# Recognition of a PqqD family protein by an antibody Fv

The target is a small PqqD family protein from Rhodothermales. Its site is largely helical, mixes hydrophobic and acidic side chains, and is bordered by strands, loops and the N-terminal tail.

Target sequence: MPTTLPPDTPLRRSDRAMHADVNGTAVMLDVEGGQYYGLNEVGTHIWGLLDAPATPAEIAADLPRHFAVEPAEAEAATWAFLADLLDRGMIEPA

Starting Fv: VH: QVQLVQSGAEVKKPGASVKVSCKVSGYTIKYLKIHWVRQAPGKGLEWMGGFDPLFGMIIYAQKFQGRVTMTEDTSTDTAYMELSSLRSEDTAVYYCATTPLTSTLYEPFDPWGQGTLVTVSS VL: QSVVTQPPSVSAAPGQKVTISCSGSSSNDELPDVSWYQQLPGTAPKLLIYDNDERPSGIPDRFSGSKSGTSATLGITGLQTGDEADYYCGTYDRSLGGPVFGGGTKLTVL

Predicted structure:
Amino acid sequence: MPTTLPPDTPLRRSDRAMHADVNGTAVMLDVEGGQYYGLNEVGTHIWGLLDAPATPAEIAADLPRHFAVEPAEAEAATWAFLADLLDRGMIEPA
Amino acid sequence: QVQLVQSGAEVKKPGASVKVSCKVSGYTIKYLKIHWVRQAPGKGLEWMGGFDPLFGMIIYAQKFQGRVTMTEDTSTDTAYMELSSLRSEDTAVYYCATTPLTSTLYEPFDPWGQGTLVTVSS
Amino acid sequence: QSVVTQPPSVSAAPGQKVTISCSGSSSNDELPDVSWYQQLPGTAPKLLIYDNDERPSGIPDRFSGSKSGTSATLGITGLQTGDEADYYCGTYDRSLGGPVFGGGTKLTVL
Repeated sequence: MPTTLPPDTPLRRSDRAMHADVNGTAVMLDVEGGQYYGLNEVGTHIWGLLDAPATPAEIAADLPRHFAVEPAEAEAATWAFLADLLDRGMIEPA
Repeated sequence: QVQLVQSGAEVKKPGASVKVSCKVSGYTIKYLKIHWVRQAPGKGLEWMGGFDPLFGMIIYAQKFQGRVTMTEDTSTDTAYMELSSLRSEDTAVYYCATTPLTSTLYEPFDPWGQGTLVTVSS
Repeated sequence: QSVVTQPPSVSAAPGQKVTISCSGSSSNDELPDVSWYQQLPGTAPKLLIYDNDERPSGIPDRFSGSKSGTSATLGITGLQTGDEADYYCGTYDRSLGGPVFGGGTKLTVL
């Protein structure tokens, strides 16, 4: 069975996750696992949107408004990125 | 068609570093997830980490955390893997591989690069 | 334990069929989606099966895949001597936080 996100369920940052901003980009920290992840400008933008509840569809639709990305590619990549963050416990259903 | 062409074989001494390149053609690396997998002689496949250039996120397998660095240059469509503090146990063929844009990070690897033999010996 | 296991070897005569298993950990968690790779001697792995049972373009239908609960199976019918290779399953490992491969199965066509 393929991994899927809840279709229209809002997502938010997990309390397990912390971050620091370095010159406009985020470094996320998984407190329990001791892992950290850097993001670029695009990833940081998504992380910013998740400061408040946002659905996967809303996030994907927002990216072409701010970055030079093809909408279809952005949608597919965003769903995969959010699914990965959810699986790692960095984000959670709101 | 997406093709991956890797840099040539390397011979290194223990304690050195190696940097392997993987040039993507036929599509932009920006919308591909890039993985690095190694295979010691006579052994199985071992995932080292994966990289999402669009969002800049890198996942390193815990075994390699602290020794591996994965980078990319979207202007040349080239991914890099650098492994430091080399030991004889790091002798292996190192592969890059991609996951399609519509896949999650753990979706199938297709295509693969041809592999780069790194030999670590005194 | 999140490791998937495969038999180390299988063999059969030309024209016969074989199956190769990929078994998840004893935790009884459902195995995530499985891929299968063929590695001919001296070459890079090649994708045979993805999403448990899908064939990429160019893979003949004598290669098939299935998954049930904690295990997956690669089936090869009409065996040819050119099928002699190592076969790997791949899936997701939560403790590793990424893809993991089985130990590989060496197929000998006698």

The structures described here are computed, not measured, and so is every verdict on whether a mutation strengthens, weakens or preserves binding. Antibody residues are marked HC (heavy chain) or LC (light chain) and numbered sequentially along each chain; residues without either mark belong to the target. Each mutant is made from and compared with the current lead, initially the starting Fv, and only a predicted gain is carried forward.

## HC CDR3 beside target D84 and D87

HC L105I changes a leucine that only grazes target D84. If this mutation were made, binding would probably be untouched. The isoleucine rests against D84 and D87, but a hydrocarbon side chain presumably earns little from lying beside carboxylates.

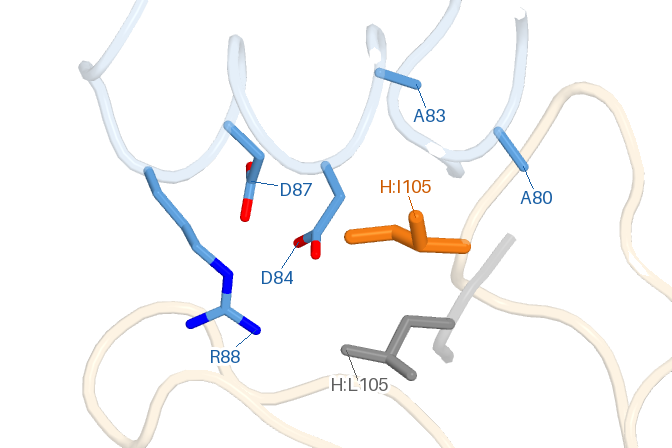
HC L105I near target A80, A83, D84, D87 and R88, with the old side chain in gray, the new one in orange and target residues in blue. Throughout, dashed lines are the polar contacts of just the one model drawn; the description keeps to bonds found in a majority of the models.

HC Y106H replaces a tyrosine in marginal contact with target D84 and D87. Applied to the current lead, it is predicted to be binding-neutral. The histidine lies against P2 in the target's tail, while HC L105 meets D87. Neither ring appears to contribute much.

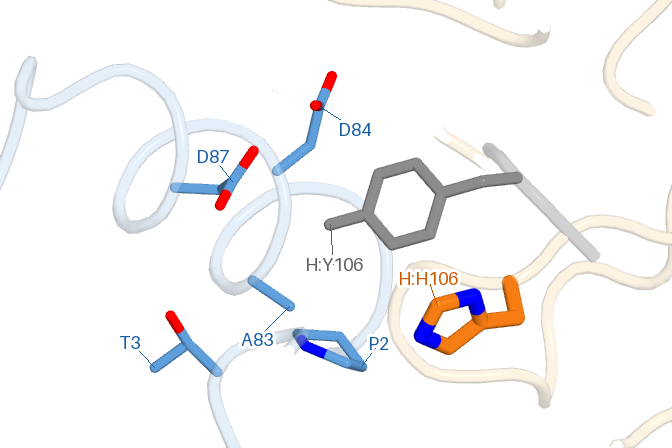
HC Y106H with target P2, T3, A83, D84 and D87.

## Hydrogen bonds to target N40 and D87

HC L54T alters a CDR2 residue whose backbone hydrogen-bonds to target N40. The computed binding call is a large loss. The mutant cannot be placed reliably on the target, so no contacts are available to explain the result. A smaller, polar, beta-branched residue may disturb the loop or remove useful hydrophobic surface.

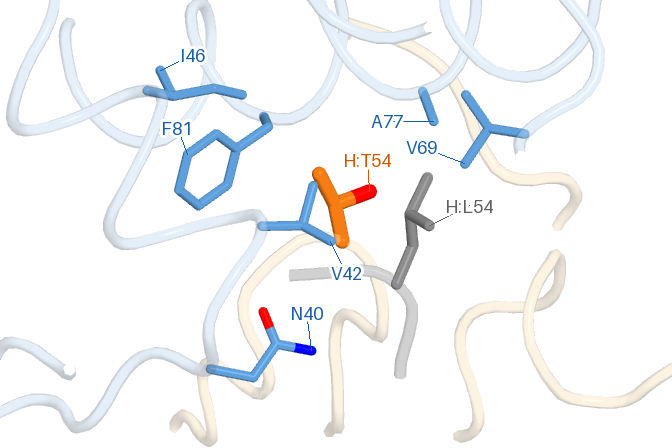
HC L54T, superimposed on the current lead's pose, with target N40, V42, I46, V69, A77 and F81.

LC Y92H changes a CDR3 tyrosine that leans on target D87 and hydrogen-bonds to it. With histidine here, binding is expected to stay about the same. The new ring keeps no consistent contact with the target, but HC Y106 now hydrogen-bonds to D87, which may compensate.

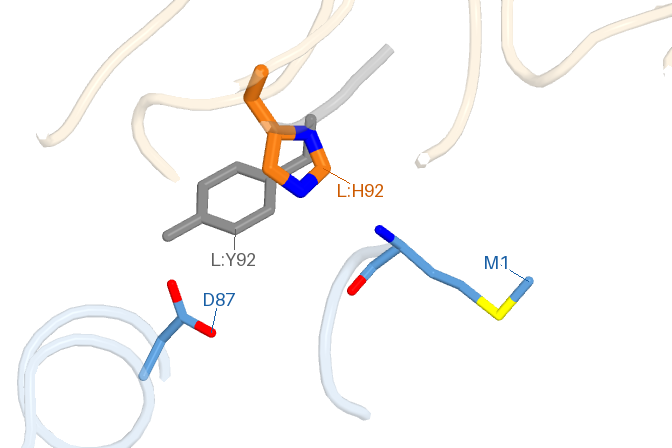
LC Y92H with target M1 and D87.

## HC CDR2 and the helices around target F81

HC F55Y adds a hydroxyl to a ring seated among target V42, G43, I46, A77, T78 and F81, at a position whose backbone bonds to that of N40. In the model, the mutation disfavors binding. Tyrosine keeps the backbone bond and most of the packing, and adds hydrogen bonds to T78 and to the backbone of A77 and T78. These probably fail to repay the cost of stripping water from the hydroxyl and fitting it into a mostly nonpolar pocket.

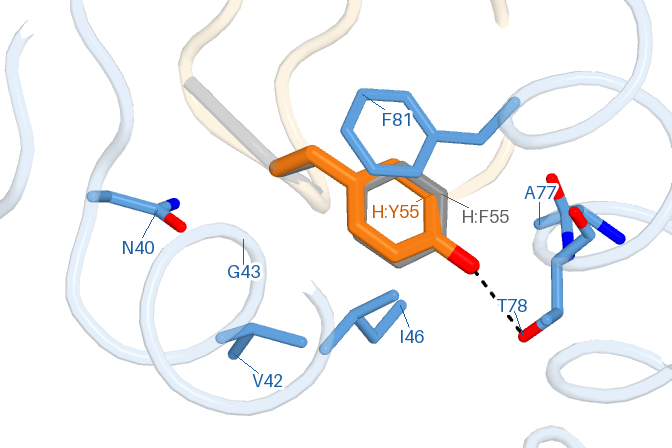
HC F55Y among target N40, V42, G43, I46, A77, T78 and F81.

HC D52L replaces an aspartate that scarcely reaches target F81. The predicted binding call is a gain, and this mutant becomes the current lead. Leucine packs against F81, and HC K33 forms a salt bridge with D84. HC Y31 also settles against E70 and HC L101 against A76, while HC Y27 loses its hydrogen bond to E73.

A nonpolar side chain is a more natural neighbor for the F81 ring than a carboxylate is. Removing the charge may also relieve repulsion from D84 and free HC K33 to pair with it, although this mutant cannot separate these effects.

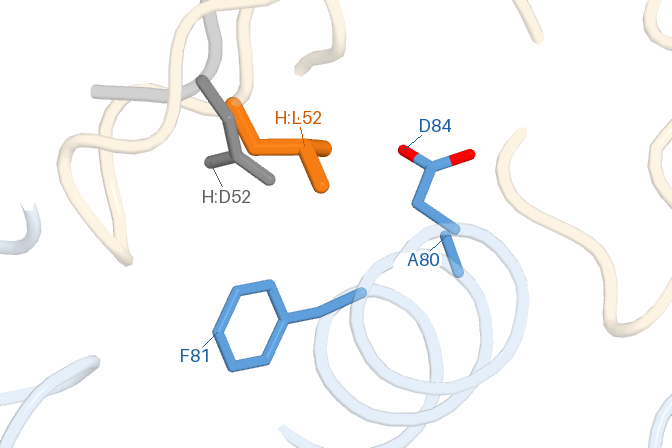
HC D52L with target A80, F81 and D84.

## LC CDR3 near target D30 and R88

LC G97R puts a long, cationic side chain on a glycine whose backbone hydrogen-bonds to target R88. If it were made, binding would probably be improved, and the current lead becomes HC D52L + LC G97R. The arginine keeps the backbone bond, lies along R88 and forms a salt bridge with D30.

Elsewhere, HC L52 reaches A80, HC I59 trades Y37 for D84, and the HC Y60 backbone bonds to Q35, while LC R94 gives up its salt bridge with D87. The pairing with D30 and the added packing seem to outweigh both that loss and the nearby positive charge of R88.

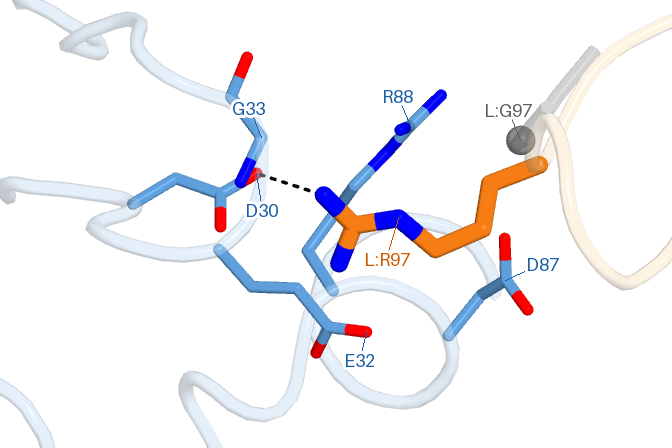
LC G97R with target D30, E32, G33, D87 and R88.

## HC CDR3 and the target's N-terminal tail

HC S103E changes a serine that touches target L5 and W79 and shares a main-chain hydrogen bond with L5. Applied to the current lead, it is binding-neutral in the model. Glutamate retains only the W79 contact, and HC T104 parts from T3, suggesting that the hold on the tail is worth little.

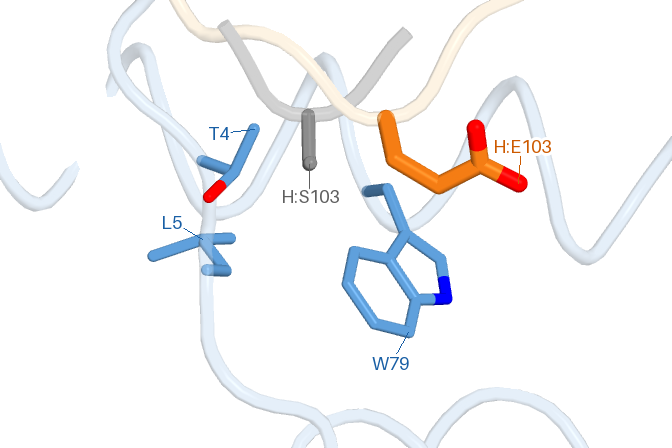
HC S103E with target T4, L5 and W79.

HC L105Y enlarges a leucine that now rests on target M1, A83 and D87. The computed call is no change in binding. Tyrosine finds no stable partner, and HC S103 lets go of L5 and W79, while LC Y92 picks up P2. This edge of the interface appears able to rearrange at little cost.

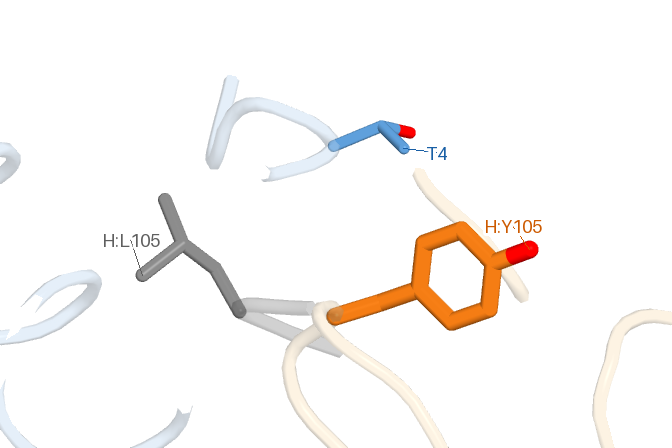
HC L105Y near target T4, with the current lead superimposed on the mutant's pose.

## The tip of HC CDR2

HC F55A removes the ring that sits among target V42, G43, I46, A77, T78 and F81. If it were made, binding would probably be severely compromised. Alanine keeps the backbone bond to N40 but packs only against F81. HC Y31 loses V69 and A74, and the salt bridge from HC K33 to D84 disappears. New contacts by HC L52, HC L54 and HC T104 apparently cannot make up for an emptied pocket.

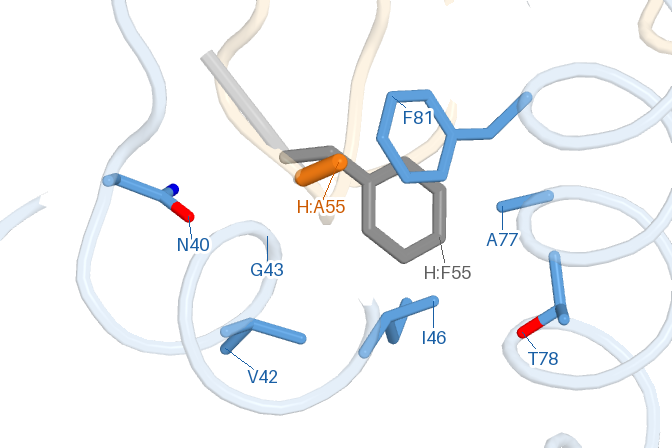
HC F55A among target N40, V42, G43, I46, A77, T78 and F81.

HC P53M replaces a proline whose backbone hydrogen-bonds to target N40. The mutation is predicted to be binding-neutral. Methionine merely brushes N40 and HC Y31 loses A74, but HC L54 gains A77 and HC F55 gains L63. Either the lost bond matters little or the neighbors' packing offsets it.

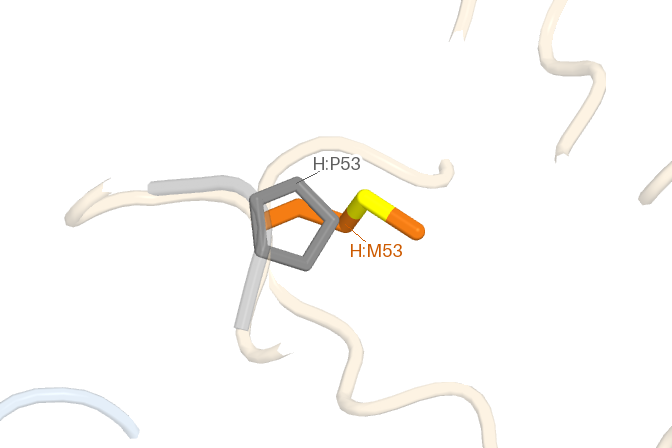
HC P53M, with no target residue near enough to be drawn.

## HC CDR3 at target L5 and W79

HC S103D puts a short acid in place of the serine that contacts target L5 and W79. The modelled binding call is no change. Aspartate preserves this packing and the main-chain bond to L5. Since glutamate loses L5 and fares about the same, that contact is probably dispensable.

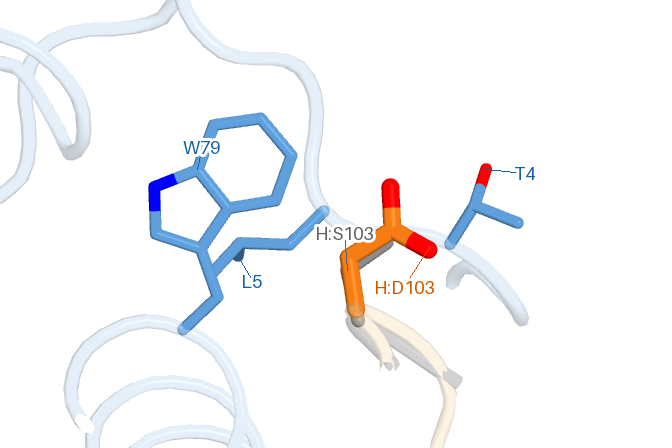
HC S103D with target T4, L5 and W79.

## Around target R88 and the strands

HC I59A shortens a CDR2 isoleucine lying against target D84 and R88. With this mutation, binding is expected to be compromised. Alanine hardly reaches R88, framework residues HC Y60 and HC Q65 lose their hydrogen bonds to Q35 and G33, and HC Y31 loses A74. LC R94 regains its salt bridge with D87, and LC R97 bonds to the R88 backbone but comes near the like charge of R16. The bulk of isoleucine likely both covers R88 and steadies the neighboring contacts.

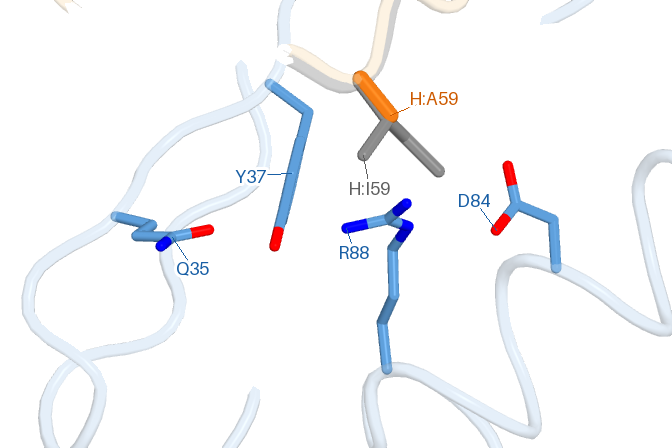
HC I59A with target Q35, Y37, D84 and R88.

LC R97Q removes the charge from the residue that pairs with target D30 and lies along R88. Applied to the current lead, it is predicted to disfavor binding. Glutamine keeps the packing and backbone bond with R88 and adds a hydrogen bond to the D87 backbone. The salt bridge is gone, however, as are the contacts of HC Y60 and HC Q65 around Q35 and G33. With both glycine and glutamine falling short of arginine, charge pairing with D30 is the likeliest advantage.

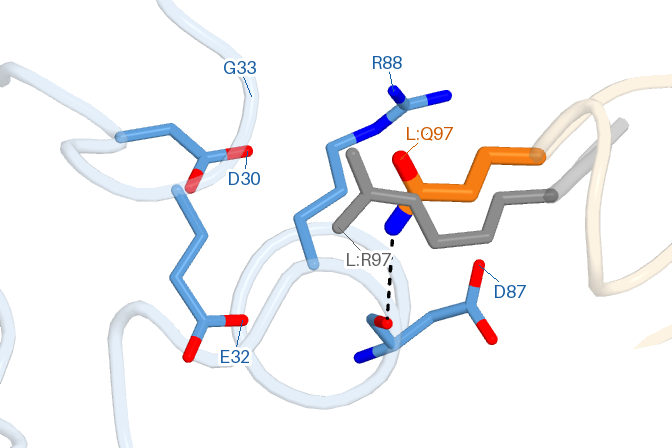
LC R97Q with target D30, E32, G33, D87 and R88.

## The pocket between the helices

HC F55Q substitutes a flexible amide for the ring enclosed by target V42, G43, I46, A77, T78 and F81. The computed binding call is a loss. Glutamine retains the N40 backbone bond, touches G43 and F81, and hydrogen-bonds to the A77 backbone, but leaves V42, I46 and T78. Among other shifts, the framework bonds to Q35 and G33 also go. Its drop is smaller than that of alanine, plausibly because it partly fills the pocket. As with tyrosine, a polar bond seems a poor exchange for a nonpolar fit.

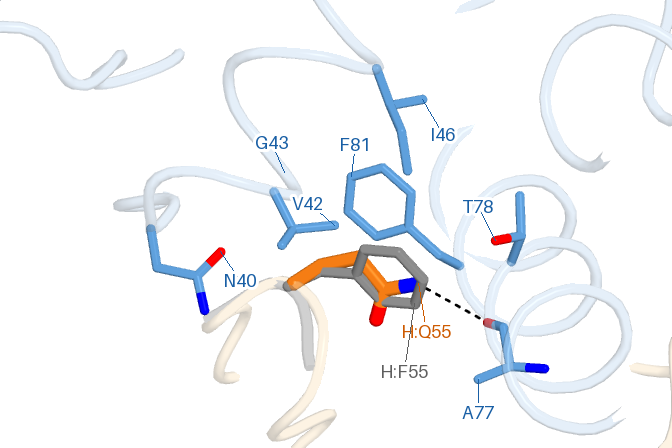
HC F55Q among target N40, V42, G43, I46, A77, T78 and F81.

## HC CDR1 around target E70 and E73

HC Y27N changes a tyrosine that now only skims target E73. If it were made, binding would probably be unaffected. Asparagine skims E73 as well, and the other changes are limited to HC CDR3 contacts with the tail and D87. The position seems too peripheral for its ring to matter.

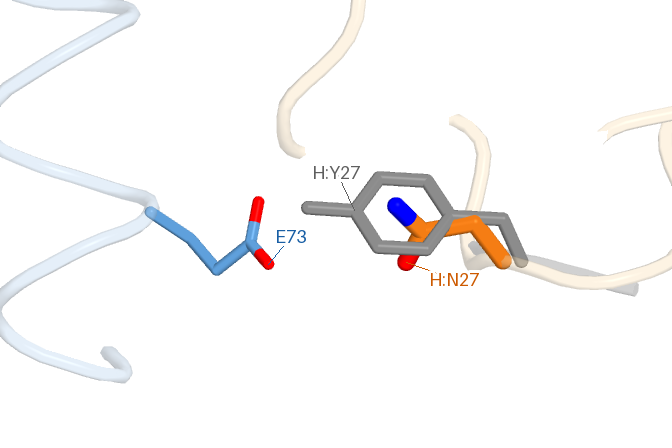
HC Y27N beside target E73.

HC Y31A removes a ring that lies across target V69, E70, E73 and A74 and hydrogen-bonds to the E70 backbone. Applied to the current lead, it strongly disfavors binding in the model. Alanine touches only E73. HC L54 loses A74 and HC Q65 loses G33 and Q35, although HC F55 gains L63. The tyrosine probably anchors this junction of loop and helix, though the shares of its ring and its hydroxyl remain unresolved.

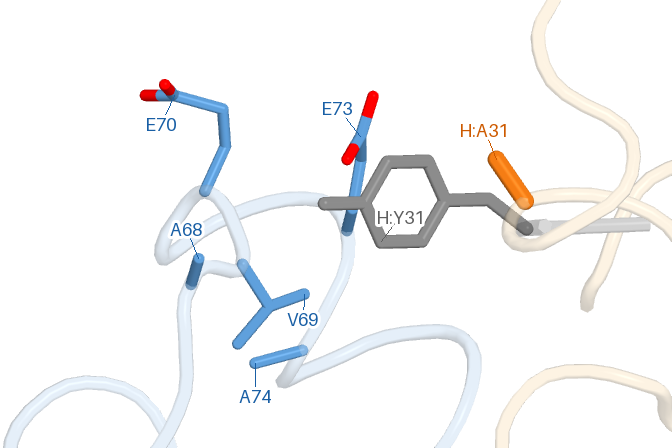
HC Y31A with target A68, V69, E70, E73 and A74.

## The interface as a whole

The best design overall is HC D52L + LC G97R. It is predicted to bind far better than the starting Fv, and its interface is modelled with confidence.

Final Fv: VH: QVQLVQSGAEVKKPGASVKVSCKVSGYTIKYLKIHWVRQAPGKGLEWMGGFLPLFGMIIYAQKFQGRVTMTEDTSTDTAYMELSSLRSEDTAVYYCATTPLTSTLYEPFDPWGQGTLVTVSS VL: QSVVTQPPSVSAAPGQKVTISCSGSSSNDELPDVSWYQQLPGTAPKLLIYDNDERPSGIPDRFSGSKSGTSATLGITGLQTGDEADYYCGTYDRSLRGPVFGGGTKLTVL

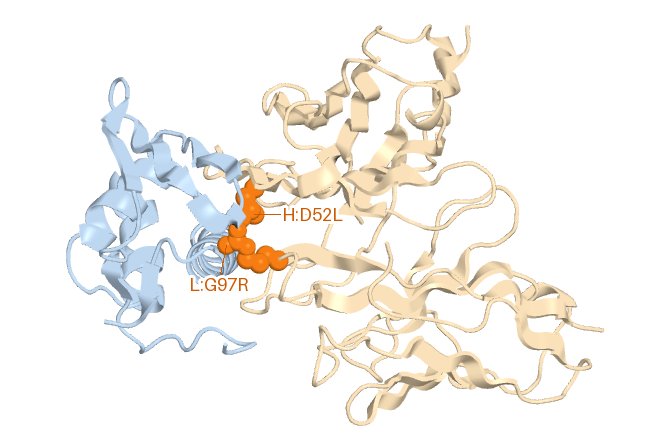
The final complex, with the target in pale blue, the Fv in pale orange and the side chains from HC D52L + LC G97R as orange spheres.

The predictions favor a binder built around hydrophobic side chains in HC CDR2. HC F55 fills the pocket between the helices better than tyrosine, glutamine or alanine. Leucine is preferred to aspartate at HC 52, beside target F81, and strongly preferred to threonine at HC 54, which in the final model rests on V42 and A74. HC M57 covers Y37, L39, F81 and L85, but no mutant tests it.

Around this core, the models favor the tyrosine at HC 31 against target V69 to A74, aliphatic bulk at HC 59 against R88, and a long, positive side chain at LC 97 that reaches D30. The salt bridge from HC K33 to D84 fits the same pattern, though it is not tested alone. The substitutions tried at HC 27, 53, 103, 105 and 106 and at LC 92 leave predicted binding about the same. The changes to avoid, on these predictions, are shrinking the aromatic anchors or HC I59, bringing polar groups into the hydrophobic core even when they find hydrogen bonds, and removing the charge opposite target D30.